Researcher: The starting design is a 65-residue minibinder: PSRYFRRAMRLLGSLRRHDEEAVYNLYRFLREIEESGEPLSEGDREFLRELREVVDEILEEIARR
Its target is a polymerase nucleotidyl transferase domain-containing protein from Actinomycetes, possibly a single domain: MERDTRTPSDEMLERVLRAADYRPSLPLADFASQISALAAKRGIERVRVFGSIVRGEDHFDSDIDLLVSPRPHVDLLDLALFAEEVRVMTGFPVDVVADTSDAPRVIDAAREAVGL

This is the structural model for those sequences.
Amino acid sequence: MERDTRTPSDEMLERVLRAADYRPSLPLADFASQISALAAKRGIERVRVFGSIVRGEDHFDSDIDLLVSPRPHVDLLDLALFAEEVRVMTGFPVDVVADTSDAPRVIDAAREAVGL
Amino acid sequence: PSRYFRRAMRLLGSLRRHDEEAVYNLYRFLREIEESGEPLSEGDREFLRELREVVDEILEEIARR
Repeated sequence: MERDTRTPSDEMLERVLRAADYRPSLPLADFASQISALAAKRGIERVRVFGSIVRGEDHFDSDIDLLVSPRPHVDLLDLALFAEEVRVMTGFPVDVVADTSDAPRVIDAAREAVGL
Repeated sequence: PSRYFRRAMRLLGSLRRHDEEAVYNLYRFLREIEESGEPLSEGDREFLRELREVVDEILEEIARR
């Protein structure tokens, strides 16, 4: 069955995005203040970035790794909704980690994390 | 909506703020498609036309400096 050929194909869009090396650090820079505002509305006091973006190693296939400082009333659903809002805004997959855990991954993230 | 459409629209809207290297890479990519003669869907053709207009405008601005 013929599908909607009046919109660009995912295959062509991917080729274009890879040619430009469009990567998560770019929309993060463009949307930093809006992301901070979204976080504040959900009770998140601080948003930091860690992982490949902080190391200058992000590329087309990279995710956005965020370390957040939630207020006490913020639950897992609030964090998931925040992550989804950032994904919709930036177009890249988002992983949100709360800084309230002493898990080794969180401690390691905190050591390299930088403010948005 | 497609998996990459939002990213592609973001790219188009922000390309003037990106590194000039990205603009040159897109210019080369567009030339390679044109020279290859690969068949393009109507949607791909229209998107690439829009992209080329933006790339050409930016390159003209760079050349004026």
How does the binder sit?

Modeller: Every structure and effect here is computed, with no experimental confirmation. On binder helix 1, Y4, R7 and L11 cover target L13, L17, Y22 and F60, while R17 pairs with target D30. Helices 2 and 3 gather around target M12 and V16. This is our first template, the best design so far, on which mutations are made.

Researcher: Would a variant with R to A at positions 6 and 10 bind less well?

Modeller: No, it is predicted to bind about as well, so the template stays. Hydrogen bonds to the target backbone at V88 and M89 go, but so does a like charge near target R87, which may compensate.

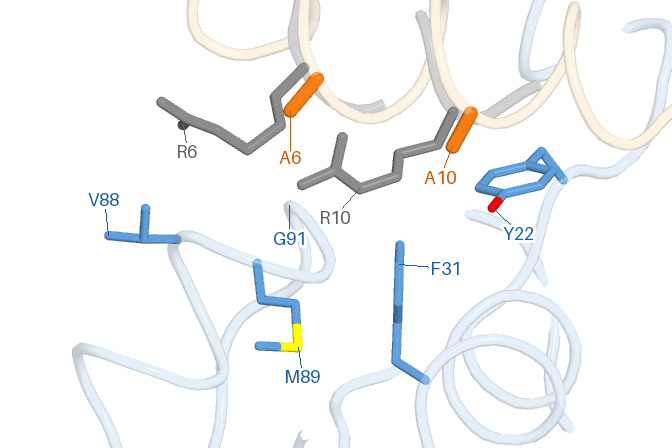
R to A at positions 6 and 10, with old side chains gray, new ones orange and target residues, including Y22, V88 and M89, blue. In every panel, a dashed line is a polar contact in that particular model; the text counts only contacts that most of the models share.

Researcher: Does R to N at position 10, with S to L at 14, make a better binder?

Modeller: Yes, in the prediction, and this becomes the template. N10 keeps arginine's hydrogen bond to the target backbone at M89 and adds one at T90. L14 rests against target Y22, which serine only grazed. A short amide plausibly suits the backbone, and leucine the aromatic ring, but their contributions cannot be separated.

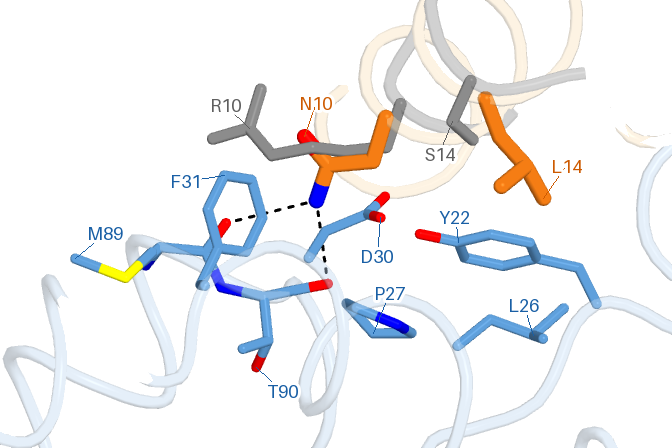
R to N at position 10 and S to L at 14, near target Y22, M89 and T90.

Researcher: Does N to W at position 10, with R to N at 17, help or hurt?

Modeller: It hurts predicted binding badly. W10 lies against target Y22, D30 and F31 without the backbone hydrogen bonds, and neutral N17 loses the salt bridge to target D30.

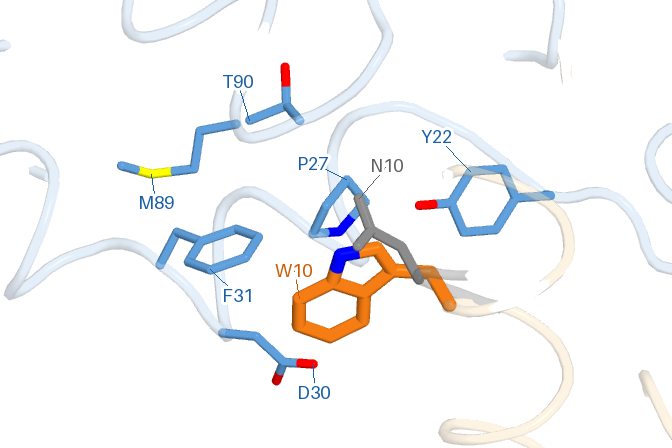
N to W at position 10, near target Y22, D30 and F31.

Researcher: Your verdict on R to F at position 6 and L to V at 14: help, hindrance or neither?

Modeller: A predicted hindrance. Position 6 shifts from target M89 and G91 to V88, and position 14 from target Y22 to L26. The new hydrophobic contacts apparently fail to replace the old ones.

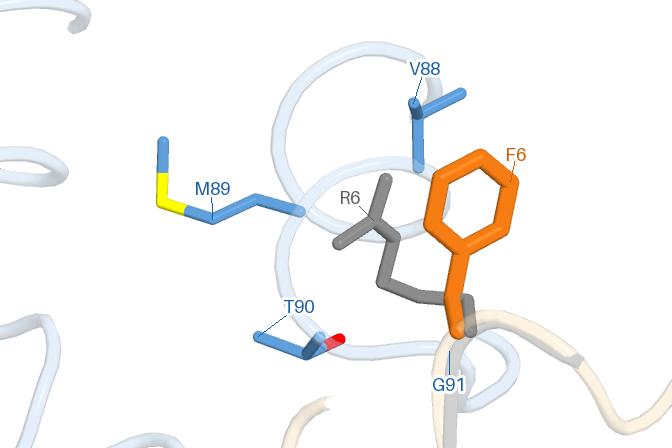
R to F at position 6, near target V88, M89 and G91.

Researcher: Would N to R at position 10, with L to I at 26, weaken binding?

Modeller: Yes, as modelled. R10 gains a salt bridge to target D30 but lacks asparagine's backbone bonds. I26 keeps target A20 and lets go of V16 and A19. An added charge pair does not guarantee a gain.

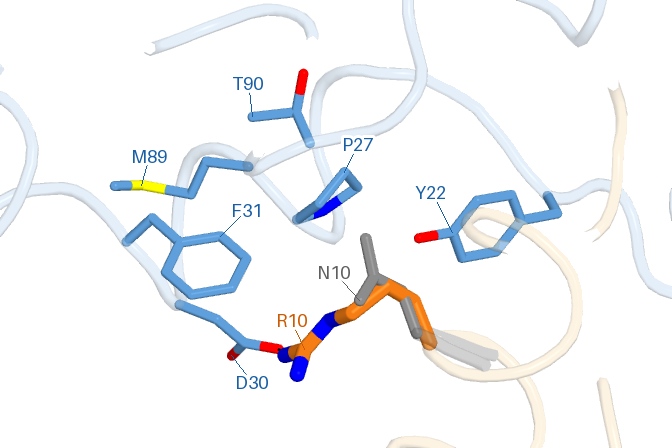
N to R at position 10, near target D30, M89 and T90.

Researcher: Is the binder better with L to I at position 14 and I to K at 33?

Modeller: No, it is predicted to be far worse. I14 still reaches target Y22, whereas K33 gives up packing against target M12 and brings a positive charge near target R15. That makes lysine the likelier cause, though it is not tested alone.

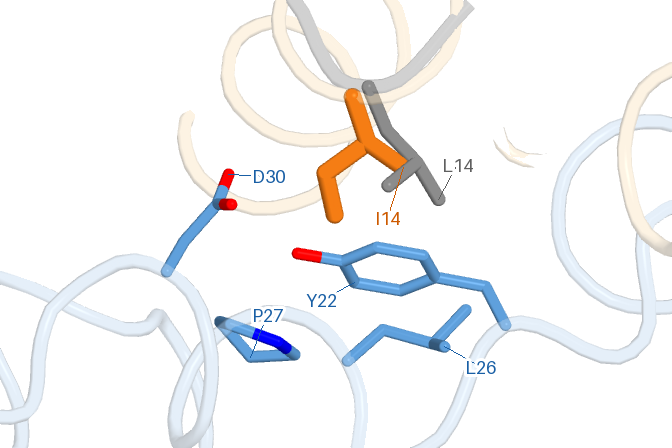
L to I at position 14, near target Y22 and L26.

Researcher: Do R to H at position 7 and L to Q at 26 help or hurt?

Modeller: They hurt modelled binding greatly. H7 keeps arginine's neighbours but misses the hydrogen bond to the backbone of target F60, perhaps for lack of reach. Polar Q26 retains only A20 of the target's hydrophobic V16, A19 and A20 patch.

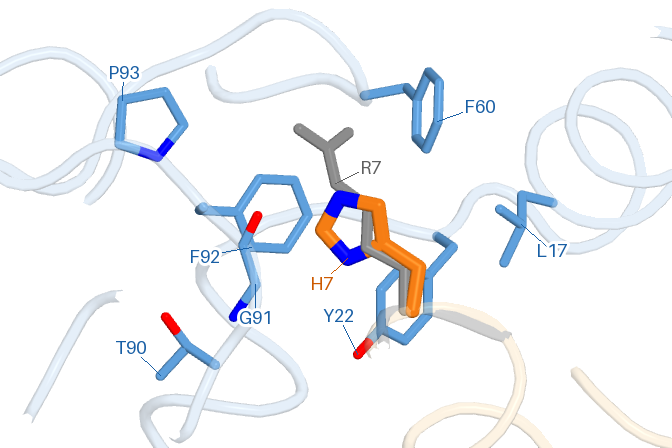
R to H at position 7, near target F60 and G91.

Researcher: How do you judge L to A at position 11 with F to Y at 29?

Modeller: A hindrance, by the prediction. Small A11 no longer reaches target L17 and A20. Y29 gains a hydrogen bond to target R15 but leaves V16. Both give up hydrophobic packing, which probably outweighs the new bond.

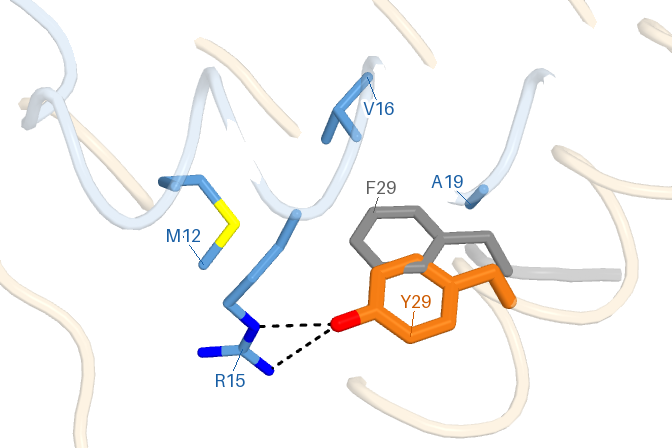
F to Y at position 29, near target R15 and V16.

Researcher: Would a variant with L to R at position 11 and L to S at 14 bind less well?

Modeller: Yes, that is the prediction. R11 keeps leucine's contacts and hydrogen-bonds to the backbone of target A20, but S14 comes off target Y22. Lost ring packing, or a charge in greasy surroundings, could be responsible.

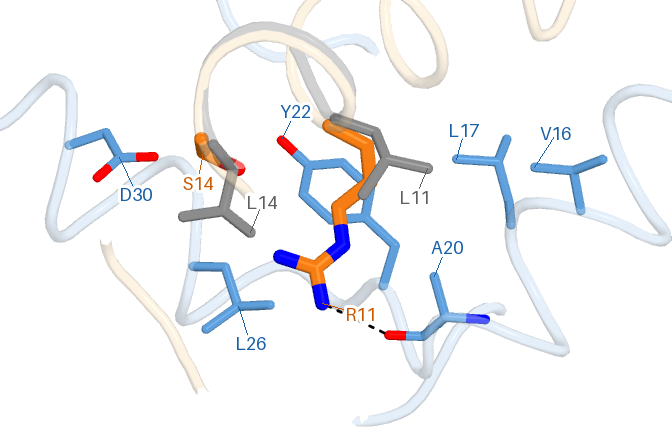
L to R at position 11 and L to S at 14, near target A20 and Y22.

Researcher: Do S to T at position 2 and R to V at 7 improve the binder?

Modeller: No, computed binding is worse. T2 drops the hydrogen bond to target D10. V7 retains some packing, but its side chain cannot donate hydrogen bonds to the target backbone at F60 and G91.

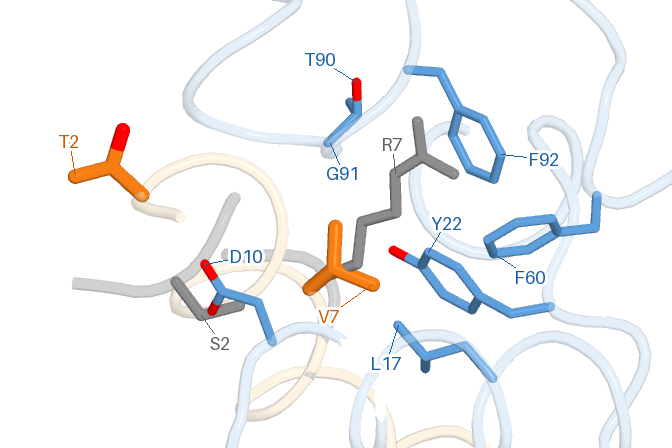
S to T at position 2 and R to V at 7, near target D10, F60 and G91.

Researcher: Does Y to T at position 4, with L to V at 40, help or hurt?

Modeller: It is predicted to hurt. Tyrosine spans target D10, L13, E14, L17 and F60, while threonine, probably too small, reaches only L13. Binder loop position 40 just brushes target M12 either way.

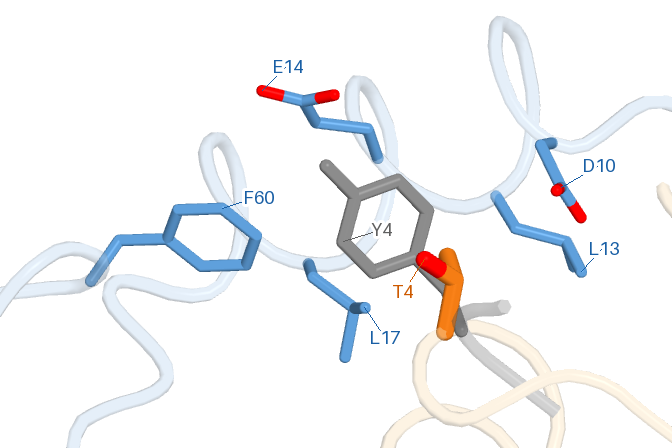
Y to T at position 4, near target L13, L17 and F60.

Researcher: And your verdict on Y to L at position 4 with L to H at 40?

Modeller: A predicted help, and both mutations enter the template. L4 loses the hydrogen bond to target E14 but keeps D10, L13, L17 and F60, and binder F5 now meets target P8 and L13. H40 stays marginal. Hydrophobic coverage at position 4 seems to matter more than the hydroxyl.

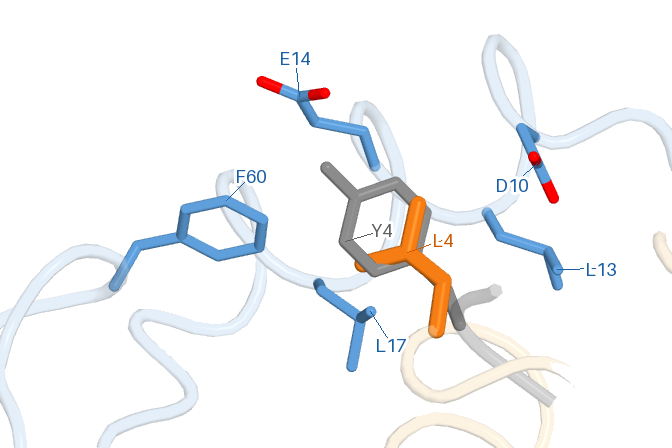
Y to L at position 4, near target L13, E14 and F60.

Researcher: Would P to S at position 1 and L to V at 26 weaken binding?

Modeller: No, predicted binding improves, making this the template. The backbone of S1 hydrogen-bonds to target D10, where proline had no lasting contact. V26 touches only target A20, while binder F29 gains target M12. A more flexible terminus or a resettled helix 2 might explain it.

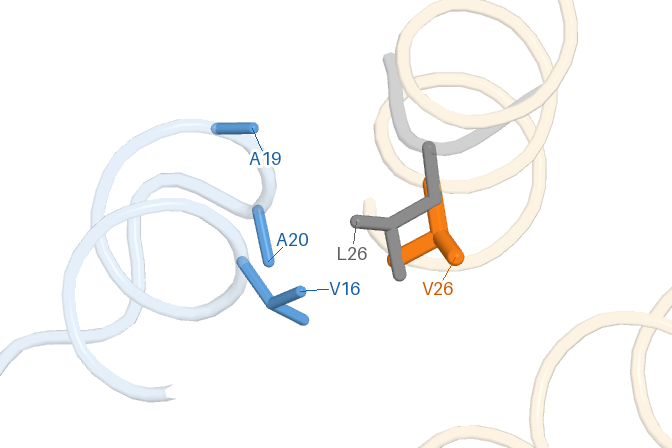
L to V at position 26, near target V16, A19 and A20.

Researcher: Do N to E at position 10 and R to N at 17 make a better binder?

Modeller: No, a far worse one, as modelled. The hydrogen bond to the backbone of target M89 and the salt bridge to target D30 both disappear. Unlike asparagine, charged glutamate has no hydrogen to offer a backbone carbonyl.

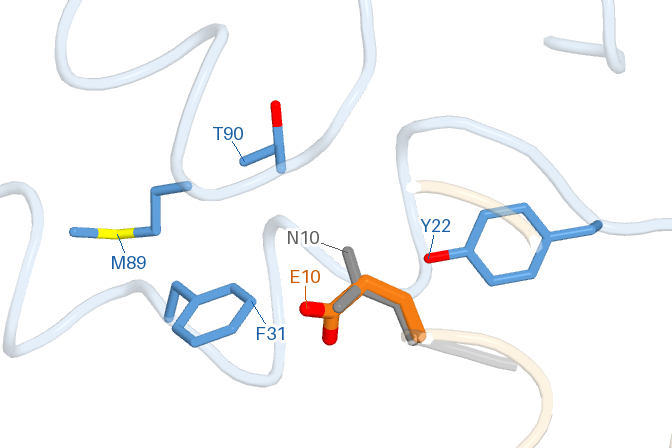
N to E at position 10, near target Y22, F31 and M89.

Researcher: Do R to D at position 49 and E to R at 53 help or hurt?

Modeller: Neither, in the prediction, so the template stays. Both sit on helix 3 and make no consistent target contact before or after.

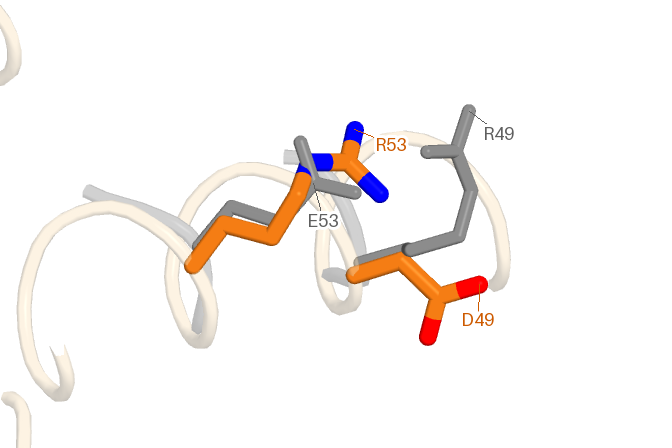
R to D at position 49 and E to R at 53, with no target residue close enough to draw.

Researcher: Is E to A at positions 21 and 61 a help, a hindrance or neither?

Modeller: Neither, really, for computed binding, and they are not kept. A21 removes a negative charge near target D21, suggesting that repulsion costs little. Position 61 stays off the interface.

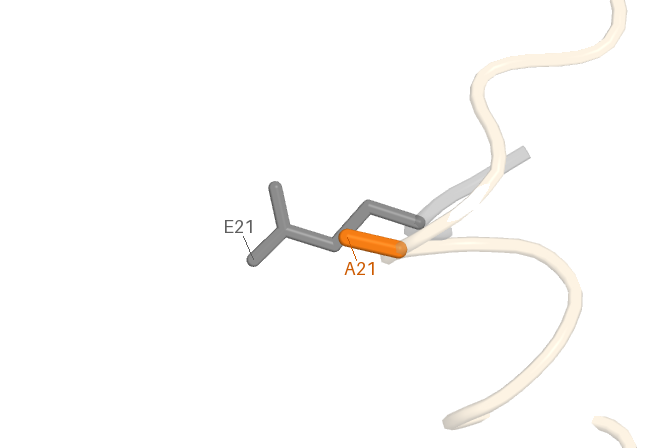
E to A at position 21, with no target residue close enough to draw.

Researcher: Would a variant with L to K at position 4 and N to H at 10 bind less well?

Modeller: Yes, far less well by the prediction. K4 forms a salt bridge with target E14 but leaves F60. H10 hydrogen-bonds to target Y22 and D30 instead of the M89 backbone, and binder R7 loses its bond to target F60. The new side-chain partners seem poor substitutes.

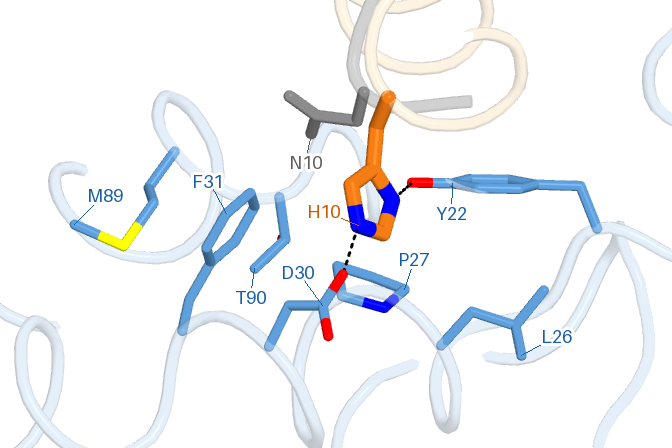
N to H at position 10, near target Y22, D30 and M89.

Researcher: Do L to I at position 11 and F to L at 29 improve the binder?

Modeller: No, it is predicted to be far worse. I11 keeps the same partners, while L29 loses target M12. Binder N10 also loses its bond to target M89, and L14 slips off target Y22. Modest shape changes may shift the whole fit, though the contacts do not fully explain so large a drop.

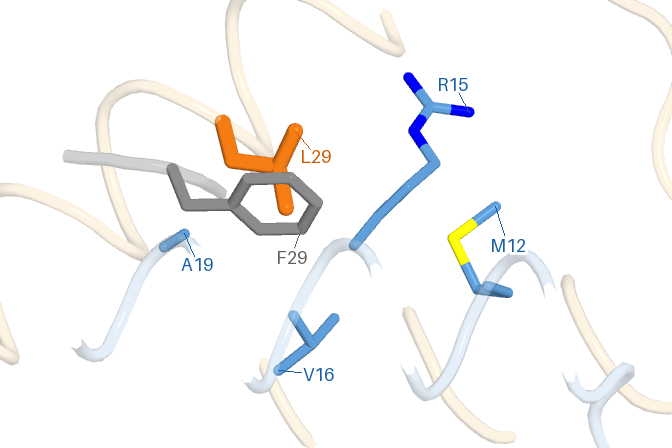
F to L at position 29, near target M12, R15 and V16.

Researcher: Do R to I at position 7 and N to V at 10 help or hurt?

Modeller: They hurt predicted binding severely. Neither side chain can hydrogen-bond, so the links to the target backbone at F60, M89 and G91 vanish. Binder L4 also loses target F60, and L11 and L14 lose target Y22, suggesting that helix 1 moves.

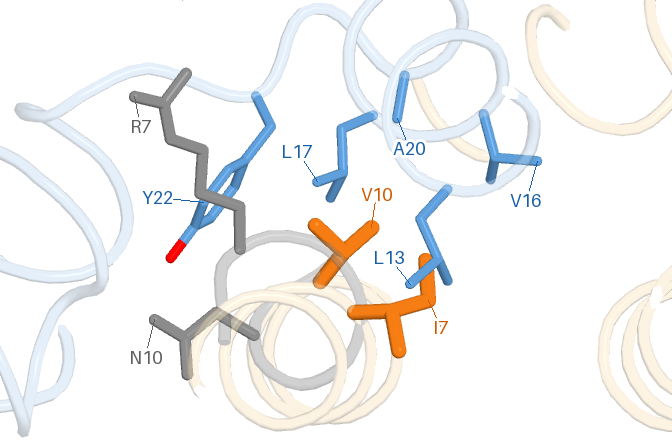
R to I at position 7 and N to V at 10, with the old binder laid onto the new pose, near target L17 and Y22.

Researcher: Which design comes out best?

Modeller: The one carrying S1, L4, N10, L14, V26 and H40: SSRLFRRAMNLLGLLRRHDEEAVYNVYRFLREIEESGEPHSEGDREFLRELREVVDEILEEIARR
It is predicted to bind far better than the start, with a confidently modelled interface.

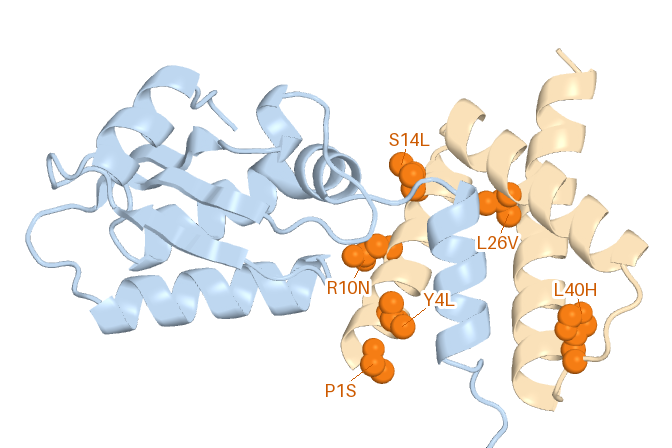
The final complex, with the target pale blue, the binder pale orange and side chains that differ from the start as orange spheres.

Researcher: What does this target want from a binder?

Modeller: The mutations come in pairs, so individual preferences are inferred. The predictions favor R7 and N10 hydrogen-bonding to the target backbone at F60, G91 and M89, with R17 pairing with target D30. Around them, they favor leucines at binder positions 4, 11 and 14, covering target L13, F60, L17 and Y22. On helix 2, compact V26 beside target A20, aromatic F29 and hydrophobic I33 fare well, as does S1 at the terminus beside target D10.

They disfavor shrinking the helix 1 leucines, putting a positive charge at position 33 near target R15, and trading backbone hydrogen bonds for bulk or new salt bridges. Changing charges away from the interface makes little predicted difference.